The starting design is a 65-residue helical minibinder that rests its first and third helices against the bacterial sporulation initiation phosphotransferase F.

Target sequence: MTSSAVHDYSILITDDDAGVRETLRDILIPHGYRTFLAESGEEAIDIVRDHHVHIALLDMHLPRLSGLETLAVFRQMRAALPAILISGACDESLMRRALSEHAFCVLEKPVSRHVVIHVVHKALRKFYDN

Starting binder sequence: GEEERKRIGYREYFNKITAVVFDEGNDDVEDKEEMIRKLLREMIEKGLIPPEFFQKAFDFFAALL

Structure prediction before any mutation:
């Protein structure tokens, strides 16, 4: 038995809509990624604290803490993992704030399969590839 | 109103830029970079983003190429 893990990478999916979480998981699992699911920013923070997470997908509209506020907490925790923000509406103000919190990317809903896979690949290469 | 029209215009350009970035039929990175620059310049011309935002926005999208 010599098969090494094709991917050790874990992706956190944070969205309060169960359908969105399931859709994103269904896109990612066939490509060999492990997934964690969170329905709130608070749960996402707990997961990042307790597990090795390589990429976070964060919906902007979460209960209590927004996706940007959640990302800011990740940075306060010194969790430097790449974060991909997902928003129903992208404007200049959102983009400026995403840059200030060092988001890797901002995607507008609805997100397509090939875009999610592409962005995850680029983030993994940039942050975890020599 | 005018603010709403600007938000719609910004969103339209954001979608055009991401379509360039994620176009699987075009593997010419330099061509994509020039297309992104053109779209960002058009946004500045239309008052959708300030001119000082150009380079940061370009770098943000180009990182995905």

From the binder's first helix, Tyr10 and Phe14 lie against the target's Cys90 and nearby residues, Arg11 pairs with target Glu108, and Phe22 covers target Leu107, Val115, His118 and Val119. From the third helix, Phe53, Phe60 and Leu64 line a largely nonpolar surface that includes target Met95, Leu99, Phe104 and Cys105. All structures and binding changes described here are computed predictions, not experimental observations. Each trial makes one swap in the working design, the best binder up to that point, and is compared with it.

## Trial 1: E24H

E24H is predicted to be harmful. Binder Glu24 sits in the loop after the first helix and leans on target His114, as does the histidine that replaces it. Binder Phe61 also picks up a contact with target Met95, so the contacts do not account for the decline. Glu24 stays.

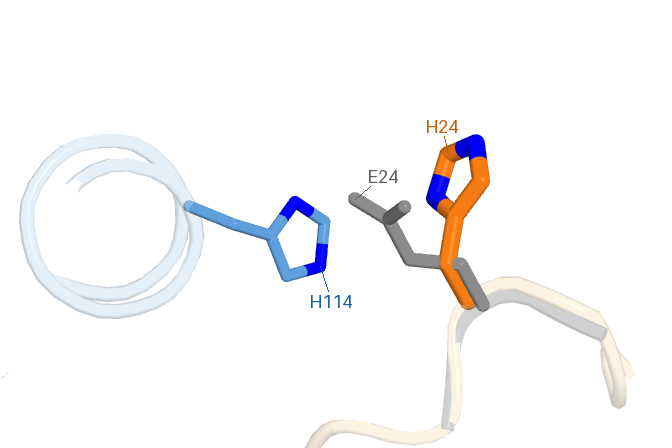
E24H beside target His114, with the old side chain in gray, the new one in orange and the target in blue. Dashes in these pictures mark polar contacts in a single prediction; the discussion ignores those that don't recur across predictions.

## Trial 2: F60I

With F60I, the variant scores far below the working design. Binder Phe60, on the third helix, spans target Met95, Leu99, Phe104, Cys105 and Val106. With isoleucine there, the binder cannot be placed reliably on the target. Isoleucine is also hydrophobic, but its shorter, branched shape probably cannot cover the same area as a flat ring.

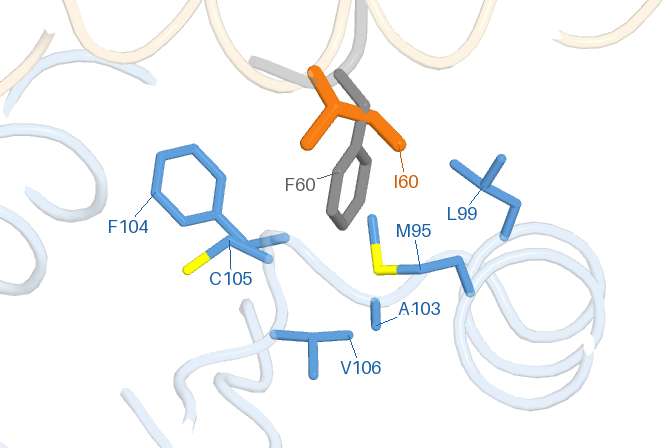
F60I among target Met95, Leu99, Phe104, Cys105 and Val106.

## Trial 3: F14Y

Predicted binding is essentially unchanged by F14Y. On the first helix, binder Phe14 touches target Cys90 and Met95. Tyrosine keeps the Cys90 contact, gives up Met95 and forms a hydrogen bond to the backbone of target Val106. The polar gain may roughly offset the lost packing, and the working design keeps phenylalanine.

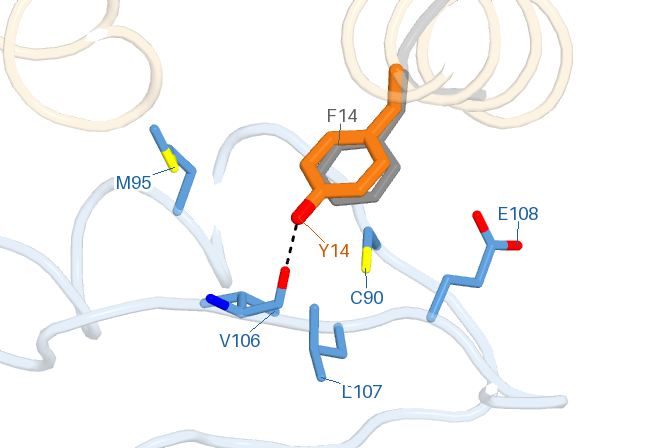
F14Y with target Cys90, Met95, Val106, Leu107 and Glu108.

## Trial 4: F14T

F14T makes the modelled interaction much weaker. The ring that lies against target Cys90 and Met95 is gone, and no dependable bound arrangement emerges. Threonine is small, partly polar and a poor helix former, so it may both leave a gap and unsettle the binder's first helix.

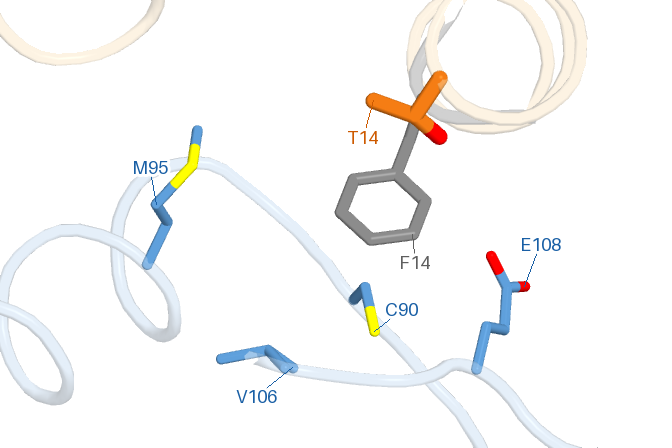
F14T near target Cys90, Met95, Val106 and Glu108.

## Trial 5: L65Y

The L65Y variant is predicted to bind far worse. Leu65, the binder's last residue, hydrogen-bonds through its backbone to target Lys122, whereas the tyrosine variant has no clear docking position. A backbone bond should be available to either residue, so this contact alone does not explain the result. The larger ring may be hard to accommodate.

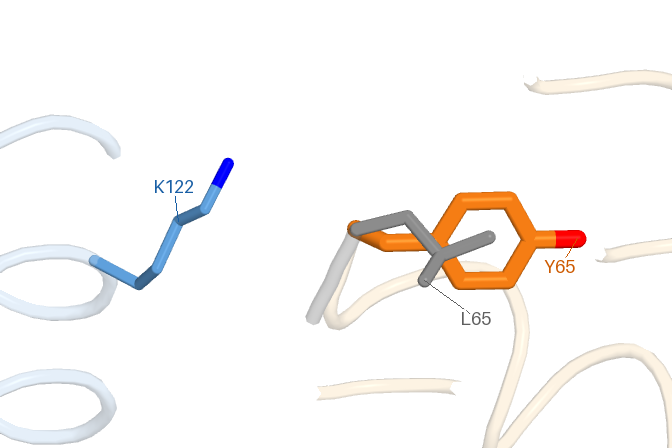
L65Y next to target Lys122.

## Trial 6: F60K

Predicted binding is sharply reduced by F60K. The swap removes the binder's ring from the patch around target Met95, Leu99 and Val106, and the geometry of the complex becomes uncertain. A likely reason is that lysine would have to shed water from its charged tip to enter a nonpolar site that offers little in return.

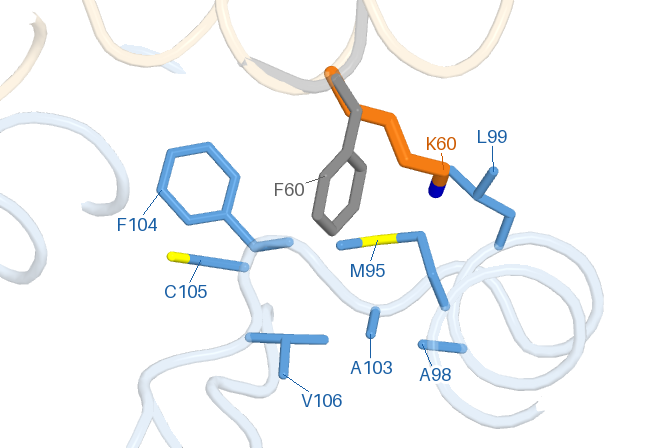
F60K, with the variant laid onto the earlier design's pose, among target Met95, Leu99, Phe104 and Val106.

## Trial 7: F60Y

F60Y is predicted to be harmless, though no improvement. Binder Tyr60 still meets target Met95, Leu99 and Cys105, but trades packing against Phe104 and Val106 for a hydrogen bond to the Val106 backbone. Elsewhere, binder Arg7 comes to rest on target Asp91. Taken with isoleucine and lysine, this suggests that the site favors an aromatic ring and has room for a hydroxyl. Phe60 is retained.

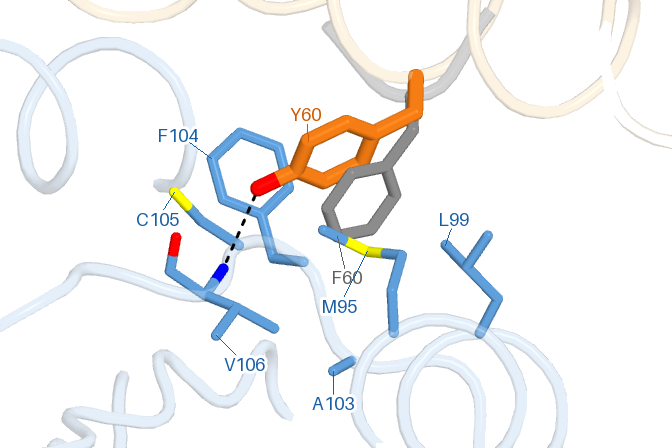
F60Y against target Met95, Leu99, Phe104, Cys105 and Val106.

## Trial 8: E24R

E24R scores above the working design and is carried forward. In the binder's loop, arginine lies against target His114, just as glutamate and histidine do, so the contact partner does not distinguish the three. Arginine's long reach and flat, positively charged end may suit this spot better, but that is an inference.

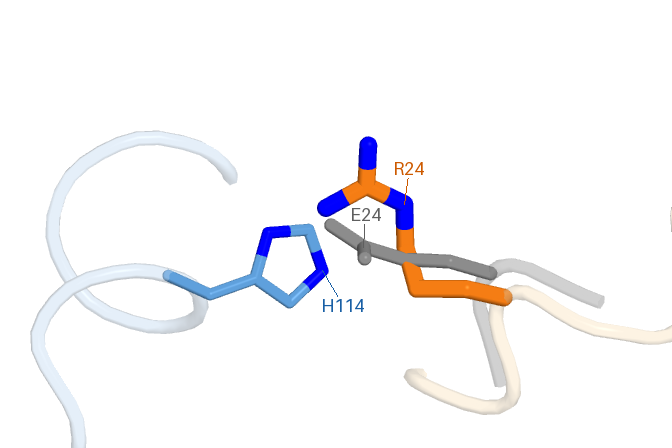
E24R alongside target His114.

## Trial 9: R11T

The modelled interaction gets weaker with R11T. In the working design, Arg11 on the binder's first helix lies along target Glu108, forms a salt bridge with it and donates a hydrogen bond to the backbone of target Gly88. Threonine only grazes target Cys90 and Glu108. Its hydroxyl probably sits too close to the helix to replace those polar links, and the swap is dropped.

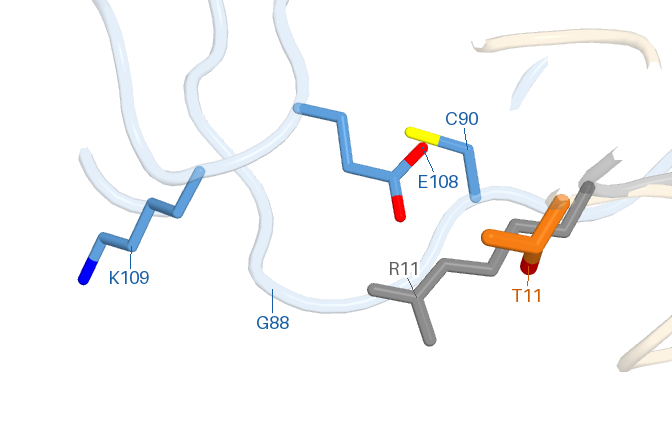
R11T with target Gly88, Cys90, Glu108 and Lys109.

## Trial 10: R11L

R11L is predicted to be very harmful. Where arginine bonds to target Gly88 and Glu108, leucine has no polar group to offer, and the variant finds no convincing fit. Placing hydrocarbon beside a carboxylate and exposed backbone plausibly screens them from water while leaving them without partners.

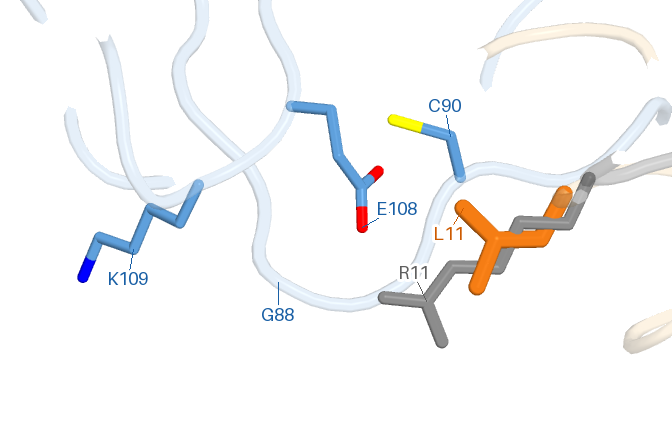
R11L facing target Gly88, Cys90, Glu108 and Lys109.

## Trial 11: R11N

R11N improves predicted binding and joins E24R in the working design. The salt bridge and the bond to target Gly88 give way to hydrogen bonds from binder Asn11 to target Glu108 and the Cys90 backbone. Binder Arg7 also gains a contact with target Asp91. A positive charge thus appears dispensable at position 11. What seems to count is linking the target's carboxylate and loop backbone, which arginine and asparagine both do.

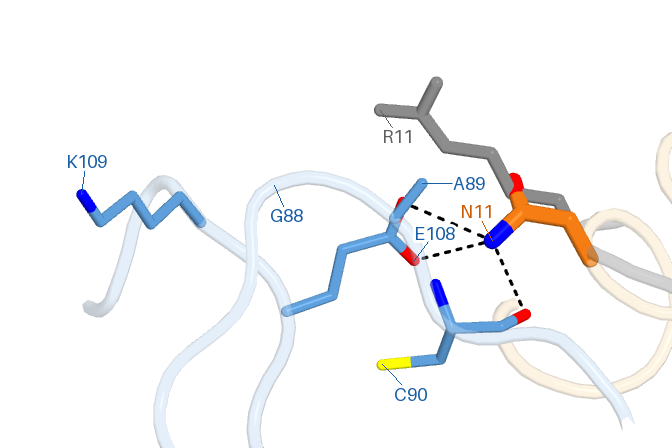
R11N among target Gly88, Ala89, Cys90 and Glu108.

## Trial 12: L64E

The design carrying L64E is predicted to bind much worse. Near the end of the third helix, binder Leu64 nestles against target Phe104, Cys105 and Val119, while its backbone hydrogen-bonds to target His118. Glutamate leaves the binder without a well-defined placement. Although target Lys122 is nearby, the immediate surroundings are mostly nonpolar, and burying an acid there is probably costly.

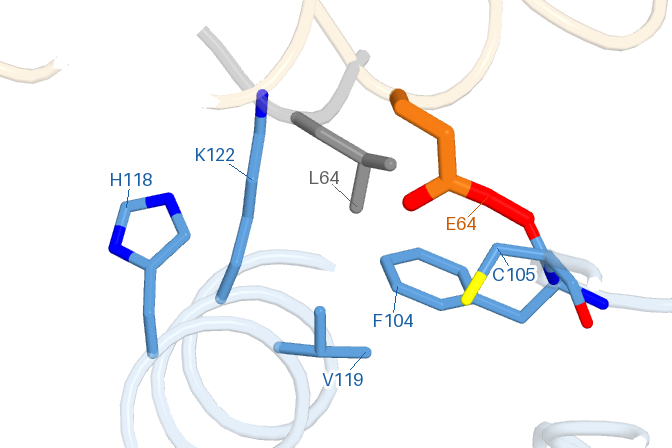
L64E with target Phe104, Cys105, His118, Val119 and Lys122.

## Trial 13: A57M

A57M is predicted to be helpful, and the working design takes it up. Ala57, between Phe53 and Phe60 on the binder's third helix, makes no consistent contact with the target. Methionine extends to target Met95, which both of those rings also touch. Its flexible, nonpolar chain likely fills space that alanine leaves empty.

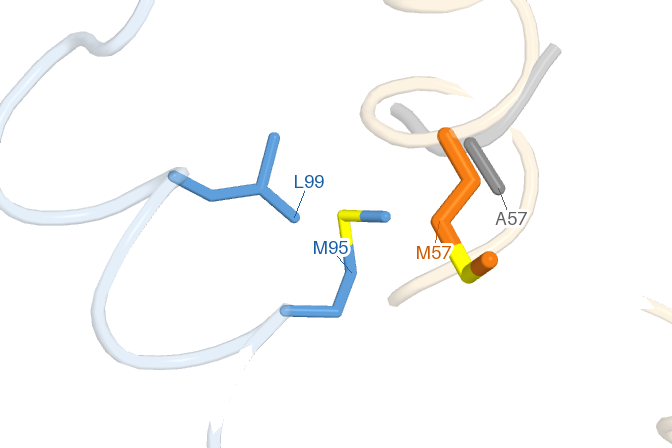
A57M near target Met95 and Leu99.

## Trial 14: F14Y

Made this time on top of E24R/R11N/A57M, F14Y scores far below the working design. Binder Phe14 now contacts target Cys90, Met95 and Val106. Tyrosine instead lies against Cys90 and Glu108 and hydrogen-bonds to the Cys90 backbone, losing both Met95 and Val106.

The same swap is neutral in trial 3, so its effect depends on its surroundings. The revised interface may no longer fit the hydroxyl without displacing the ring, though no single intervening swap can be held responsible. Phe14 stays.

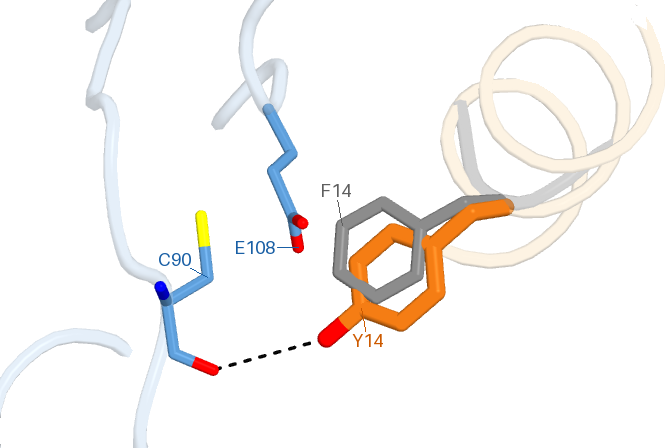
F14Y, with the old binder laid onto the new pose, beside target Cys90 and Glu108.

## Trial 15: Y10F

With Y10F, the modelled interaction gets stronger, and the swap is kept. Tyr10 on the binder's first helix lies across target Cys90, Asp91 and Glu92. Phenylalanine preserves these contacts and adds target Met95. Without the hydroxyl, which needs water or a bonding partner, the ring can presumably settle closer to the nonpolar patch.

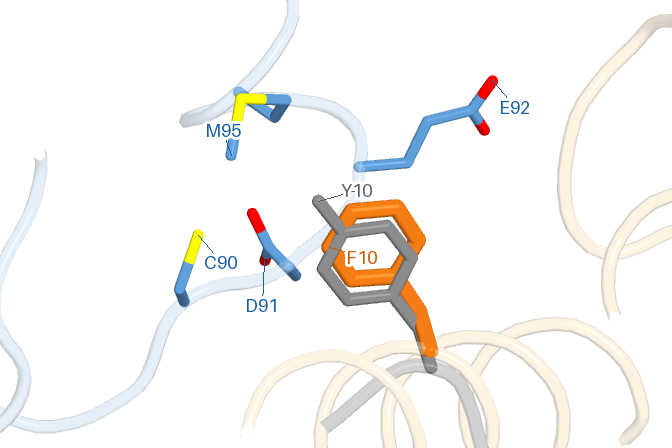
Y10F against target Cys90, Asp91, Glu92 and Met95.

## Trial 16: F14L

F14L greatly reduces predicted binding. Binder Phe14 here touches target Cys90, Met95, Val106 and Glu108, and leucine reaches all but Val106. The effects also spread: binder Asn15 loses its hydrogen bond to target Glu108, and binder Met57 loses touch with target Met95. The ring may therefore help seat its neighbours as well as fill its own site, and it is retained.

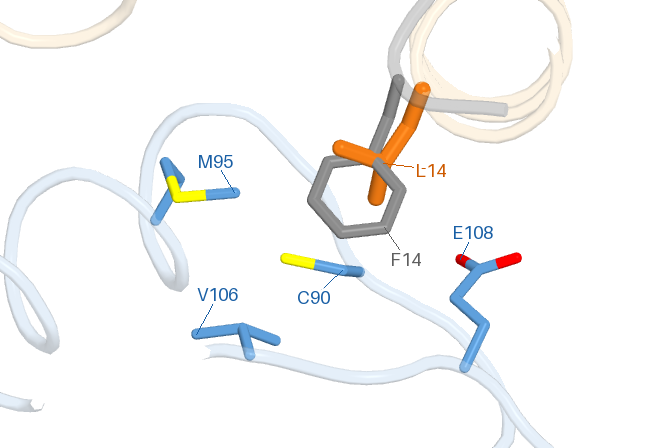
F14L among target Cys90, Met95, Val106 and Glu108.

## Trial 17: L48F

L48F leaves predicted binding about the same. This binder loop position only brushes target Glu92, whether it holds leucine or phenylalanine. A larger hydrophobic side chain probably gains little with so little surface in reach, and the swap is not adopted.

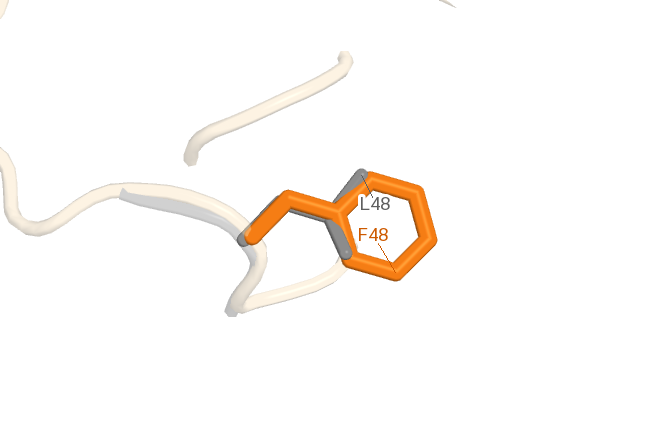
L48F, with no target residue close enough to be drawn.

## The resulting design and what the target favors

The best design overall carries Y10F/R11N/E24R/A57M. It is predicted to bind far better than the start, and its interface is modelled with confidence.

Final binder sequence: GEEERKRIGFNEYFNKITAVVFDRGNDDVEDKEEMIRKLLREMIEKGLIPPEFFQKMFDFFAALL

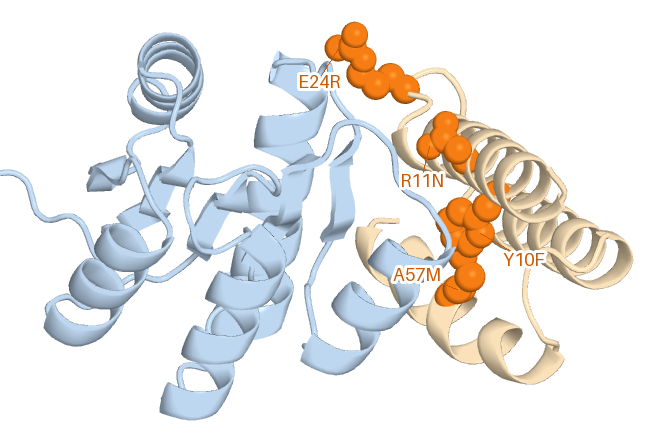
The whole final complex, with the target in pale blue, the binder in pale orange and the side chains of Y10F/R11N/E24R/A57M as orange spheres.

The predictions favor a binder that surrounds target Met95 with nonpolar side chains, here Phe10, Phe14, Phe53, Met57 and Phe60. Binder positions 14 and 60 call for aromatic rings that also reach the target strand at Val106. Phenylalanine is the safer choice, since tyrosine is tolerated at 60 in the starting design, depends on context at 14 and scores lower at 10. Binder Leu64 and Phe22 extend the hydrophobic cover toward target Val119, although the roles of Phe22 and Phe53 rest on contacts alone, as neither is varied.

At the polar edge, the predictions favor a side chain at binder position 11 that bonds to both target Glu108 and the nearby loop backbone, with asparagine ahead of arginine. Beside target His114, arginine is the preferred residue of those tried at binder position 24. They disfavor charged residues at binder positions 60 and 64, smaller non-aromatic replacements at 14 and 60, threonine or leucine at 11, histidine at 24 and tyrosine at 65.